# Varying a nanobody against a bacterial GIY-YIG domain protein

The starting design was a 112-residue nanobody aimed at a bacterial GIY-YIG domain-containing protein. All structures and binding effects described here were predicted, not measured. Residues are numbered sequentially along each chain.

Target: MGTRQYWTYILVSGSGNAMYIGVTNDLERRIWEHRNGQGSEFARKYRATRLVYAEEYDNPNDAIAREKQLKGWRRERKNELVRTINPEFRDLMPSE

Starting design: EVQLVESGGGLVQAGGSLRLSCVASGIKGRSMNMAWYRQPPGNERDWVATIFIYSIVYADSVKGRFTVSRDNAKNTLYLQMNSLEPEDTATYYCWDQRNAIWGQGTLVTVSS

The nanobody's CDR2 lay against a largely hydrophobic target patch that included W7, L27 and L92. CDR1 and CDR3 reached the target strand running from Y53 to Y57, while framework residues met the stretch from T84 to R90. Each variant was compared with the current lead, initially this design.

## F52L, Y58R and R98F

The binder's F52 packed against target L27, L51, A54 and L92, Y58 made a backbone hydrogen bond to target R90, and R98 formed salt bridges with target E56 and D58. Replacing all three had a strongly negative predicted effect. No reliable pose emerged, so the cause was unclear.

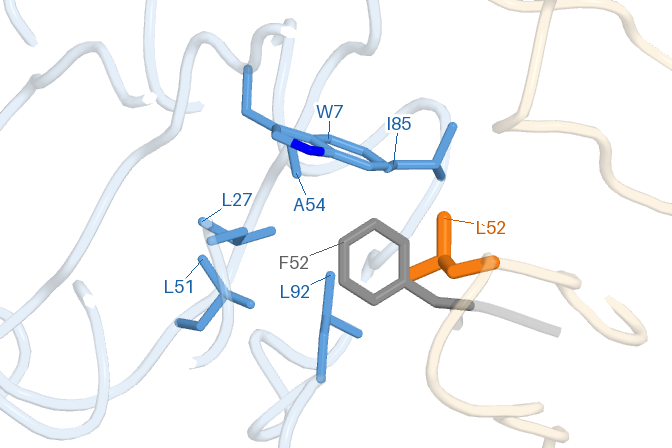
F52L near target L27, L51, A54 and L92, with the old side chain gray, the new one orange and target residues blue. Dashes in these pictures mark polar contacts in a single prediction; the text goes by what most predictions agree on, which may be fewer bonds.

## S55V, V57D and Q97V

Binder S55 hydrogen-bonded to the backbone of target L92, V57 rested on target R90 and L92, and Q97 hydrogen-bonded to target Y53 and the A54 backbone. These changes were expected to hurt. The complex could not be modelled confidently, though a charge beside the target's leucine may have been costly.

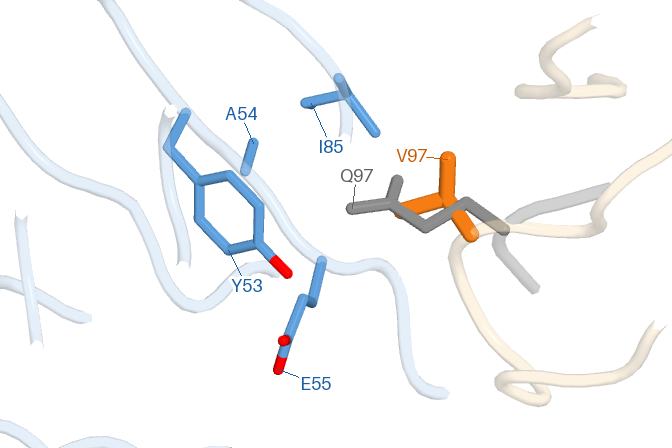
Q97V beside target Y53, A54, E55 and I85.

## R30E, F52Y and S55E

Binder R30 only grazed target Q5 and E56, whereas F52 and S55 both touched target L92. The predicted effect was very negative, and the pose uncertain. Adding acids near an acidic strand and a hydrophobic patch was one possible cause.

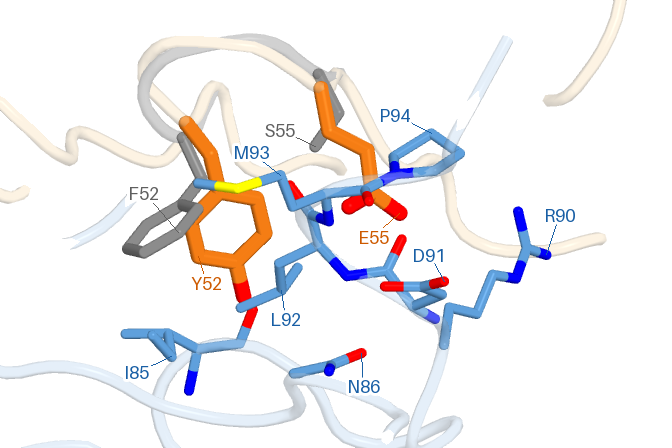
F52Y and S55E, laid onto the earlier design's pose, near target I85, R90 and L92.

## T50S, F52D and R98K

The binder's T50 hydrogen-bonded to the backbone of target I85, while F52 and R98 held their hydrophobic and charged contacts. This set was expected to hurt badly and gave no trustworthy pose. Aspartate among leucines was the likeliest culprit, since burying a charge is expensive.

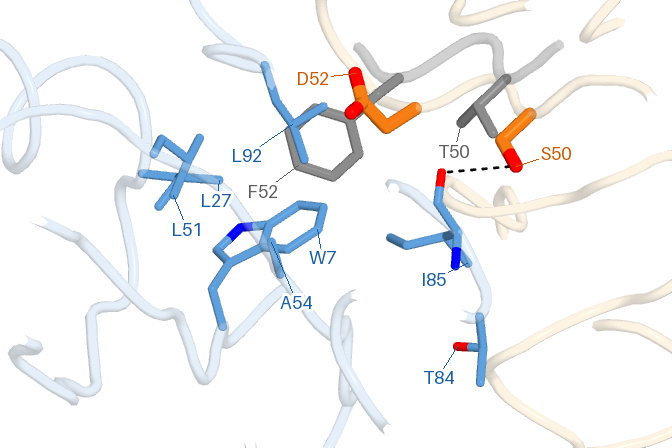
F52D and T50S with target L27, L51, I85 and L92.

## Q97W

This change replaced the glutamine bonded to target Y53 and A54. On its own it had a large negative predicted effect. With no dependable pose, one could only infer that tryptophan was too bulky for the spot.

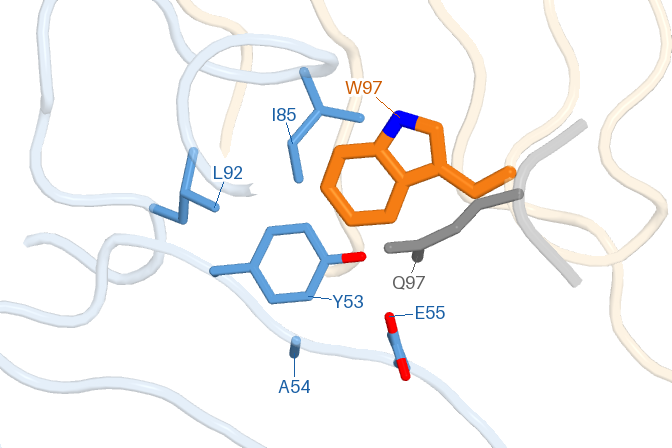
Q97W among target Y53, A54, E55 and I85.

## N33R, F52W and Y54W

Binder N33 hydrogen-bonded to the backbone of target A54. Near F52, binder Y54 hydrogen-bonded to target E28 and touched M93. Enlarging all three was expected to hurt severely. The binder could not be placed with confidence, perhaps because of crowding.

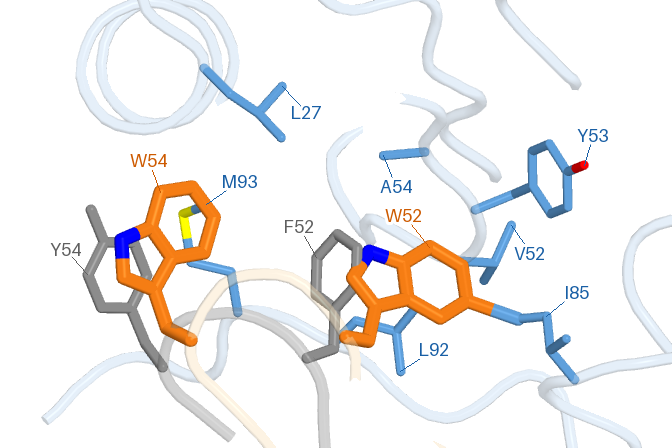
F52W and Y54W near target L27, A54, L92 and M93.

## V57L and A100E

Binder V57 lay on target R90 and L92, and A100 had no lasting contact. The predicted effect was positive, and this variant became the current lead. L57 additionally reached target N86, while E100 found no steady partner and binder R98 lost its salt bridges. Leucine's longer reach may have helped, although neither change was tested alone.

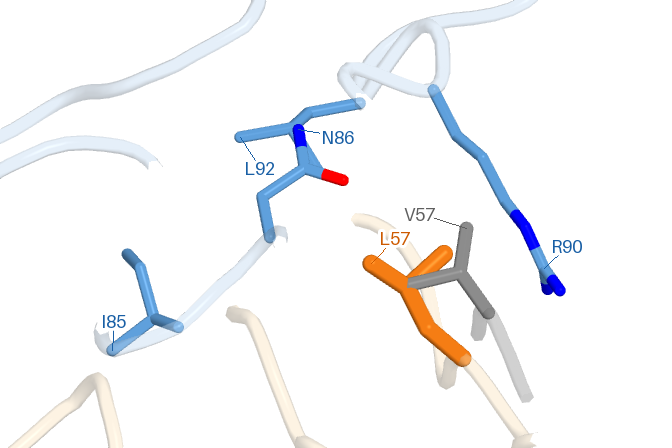
V57L against target I85, N86, R90 and L92.

## Q97E

In the current lead, binder Q97 hydrogen-bonded to target Y53 and packed against Y53 and I85. The swap was expected to hurt. Glutamate kept those contacts but sat close to target E55, suggesting charge repulsion in this setting.

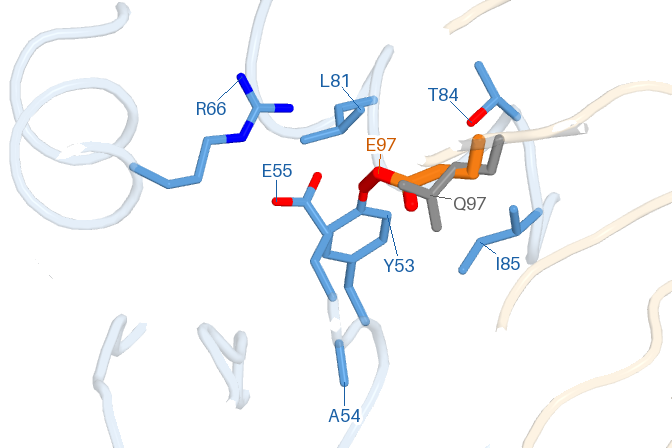
Q97E with target Y53, E55, L81 and I85.

## R30Y, F52Y and L57M

By now, binder R30 paired with target D58, F52 touched target I85 and L92, and L57 covered target N86, R90 and L92. The predicted effect was sharply negative. Without a credible pose, the lost charge could not be weighed against the altered packing.

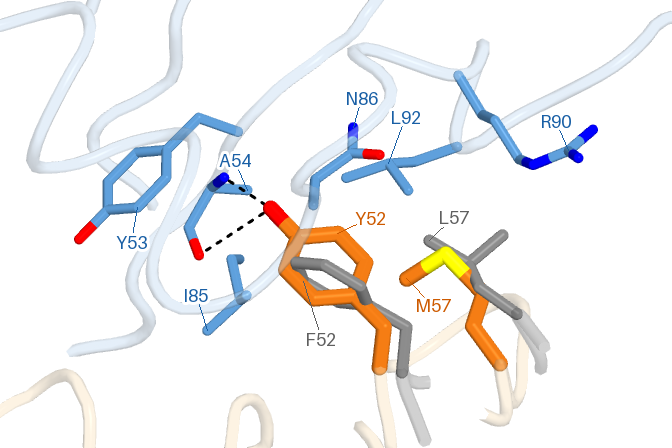
F52Y and L57M near target I85, N86, R90 and L92.

## I53L and S55K

Binder I53 rested on target W7, and S55 hydrogen-bonded to the target's L92 backbone. The pair was expected to hurt. L53 still touched W7, and K55 packed on L92 without the bond. Binder Y54 lost its packing against target L27 and E28, so a disturbed CDR2 may have outweighed the salt bridge R98 regained with target D58.

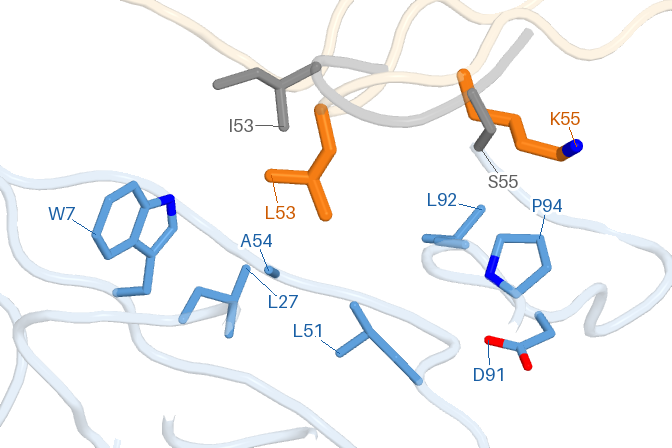
I53L and S55K beside target W7, L27 and L92.

## R30K, N33P and Q97E

Binder R30 paired with target D58, N33 bonded to the target's A54 backbone and touched I85, and Q97 contacted target Y53 and I85. Together these changes were expected to help, and all were carried forward.

K30 formed a salt bridge with target E56, P33 packed on target Y53 and I85, and binder E100 gained a salt bridge with target R77. E97 reached target L81 and no longer sat close to E55. The accompanying changes may thus have repositioned a glutamate that had been unfavorable alone.

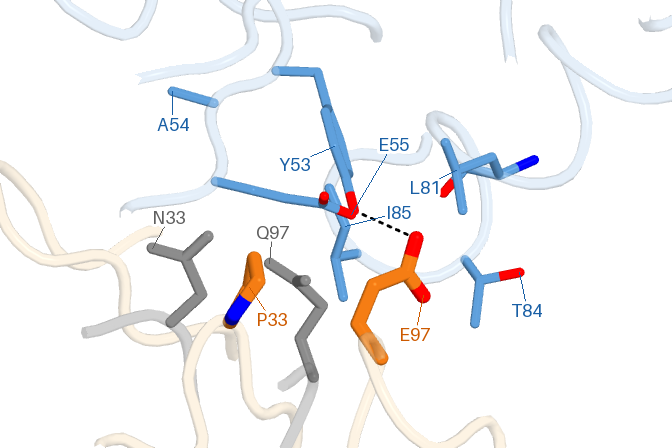
Q97E and N33P with target Y53, E55, L81 and I85.

## F52I

Binder F52 was packing against target I85 and L92. The predicted effect of isoleucine was strongly positive, making this variant the current lead. I52 touched target Y53 and L92, and neighboring binder I53 gained target A54 and L92. A compact, β-branched side chain probably let the loop settle better. Leucine had appeared here only alongside other changes in the starting design, so the two could not be compared directly.

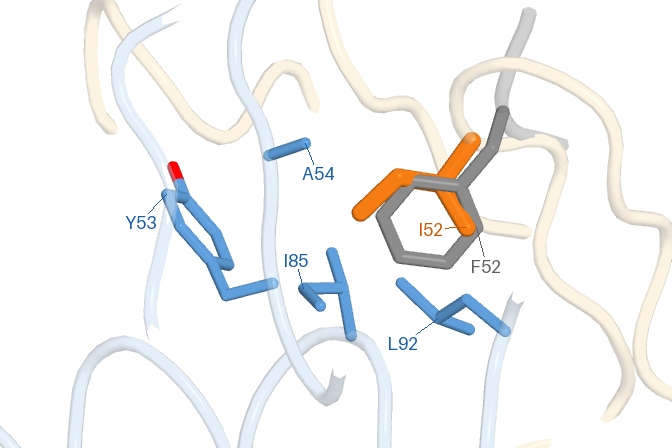
F52I among target Y53, A54, I85 and L92.

## M32G, I53Y and S55V

Binder M32 touched target Y57, I53 touched target A54 and L92, and S55 retained its bond to the L92 backbone. This combination was expected to help and was kept.

G32 made no steady contact, but the binder's new Y53 spread across target W7, L27 and M93, and V55 packed on target L92. Binder Y54 shifted to target Q5 and W7. Better hydrophobic coverage was a plausible reason, though no change was isolated, and S55V had also appeared in an unfavorable variant.

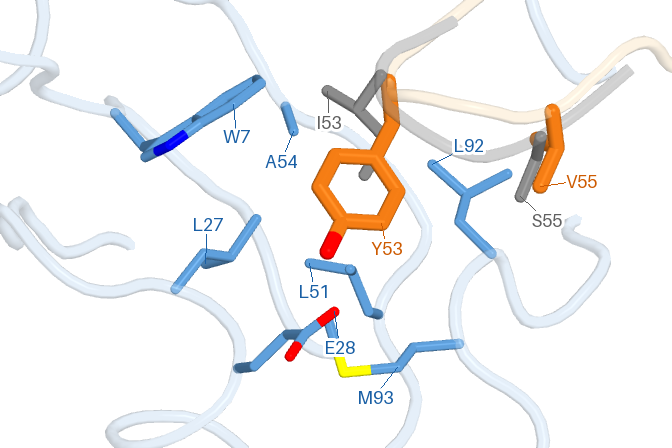
I53Y and S55V against target W7, L27, L92 and M93.

## R98K

Binder R98 hydrogen-bonded to the backbone of target E56 and packed on Y57. The predicted effect was roughly neutral, and arginine stayed. Lysine preserved both contacts and added target E55, while binder K30 lost its salt bridge to target D58. Either long, basic side chain seemed to serve.

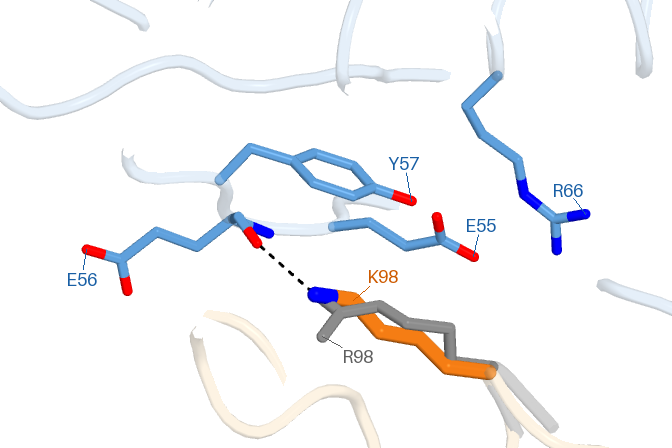
R98K beside target E55, E56 and Y57.

## T50F and E97M

Binder T50 packed on target I85 and bonded to its backbone, while E97 lay against target Y53, L81 and I85. These changes were expected to hurt greatly. No convincing pose resulted; phenylalanine may have been too large, and it could not supply threonine's side-chain hydrogen bond.

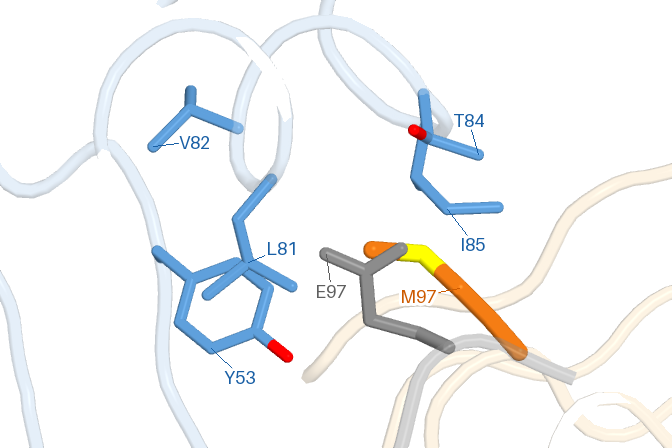
E97M near target Y53, L81 and I85.

## T50N and Y53W

Binder T50 held target I85, and binder Y53 covered target W7, L27 and M93. The predicted effect was strongly negative. Yet N50 kept threonine's contacts, and W53 added target E28 and L51. Binder I52 lost target Y53, and binder Y54 exchanged target Q5 and W7 for E28. The larger ring may have displaced its neighbors, but the contacts did not clearly explain so large a drop.

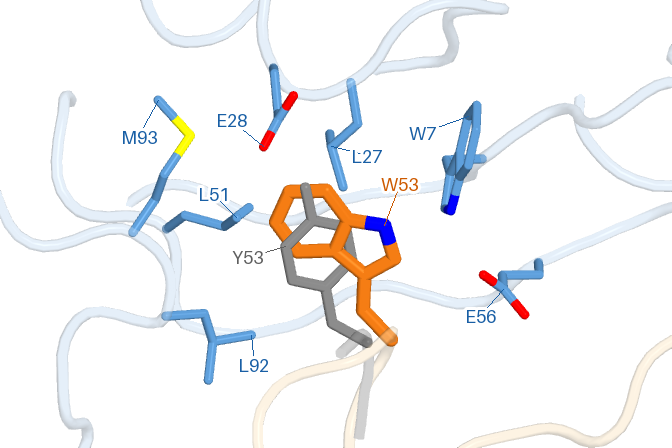
Y53W with target W7, L27, E28, L51 and M93.

## What this target wants from a binder

The best design carried R30K, M32G, N33P, F52I, I53Y, S55V, V57L, Q97E and A100E. Its interface was modelled with confidence, and its predicted binding was far better than the start's.

Final design: EVQLVESGGGLVQAGGSLRLSCVASGIKGKSGPMAWYRQPPGNERDWVATIIYYVILYADSVKGRFTVSRDNAKNTLYLQMNSLEPEDTATYYCWDERNEIWGQGTLVTVSS

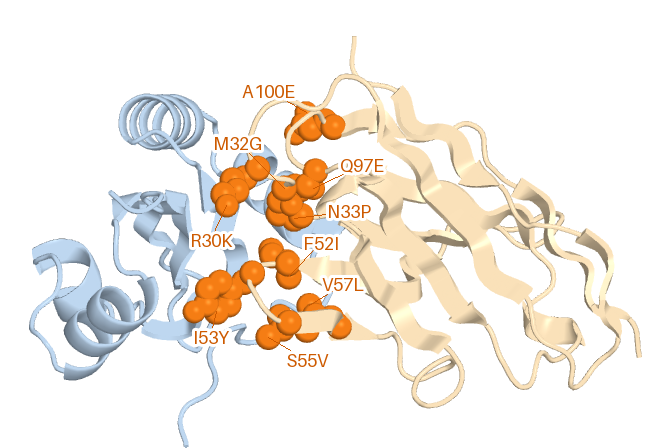
The final complex, with the target pale blue, the binder pale orange and the changed side chains as orange spheres.

The predictions favored a closely fitted, hydrophobic CDR2. Binder I52, V55 and L57 surrounded target L92, while tyrosines at binder 53 and 54 covered target W7. Isoleucine at 52 had the clearest individual support. Binder P33, T50 and E97 packed around target I85, with T50 and framework Y37 hydrogen-bonding to the target backbone.

Around this core, the models favored basic residues at binder 30 and 98, along the target's acidic E56 to D58 stretch, and accommodated glutamate at 100 opposite target R77. Glutamate at 97 was favored only in a combination where it avoided target E55.

The predictions argued against tryptophan at binder 97. Less certainly, because the changes came in groups, they also disfavored charged residues at 52, 55 and 57, larger rings at 52 and 53, and larger replacements for T50.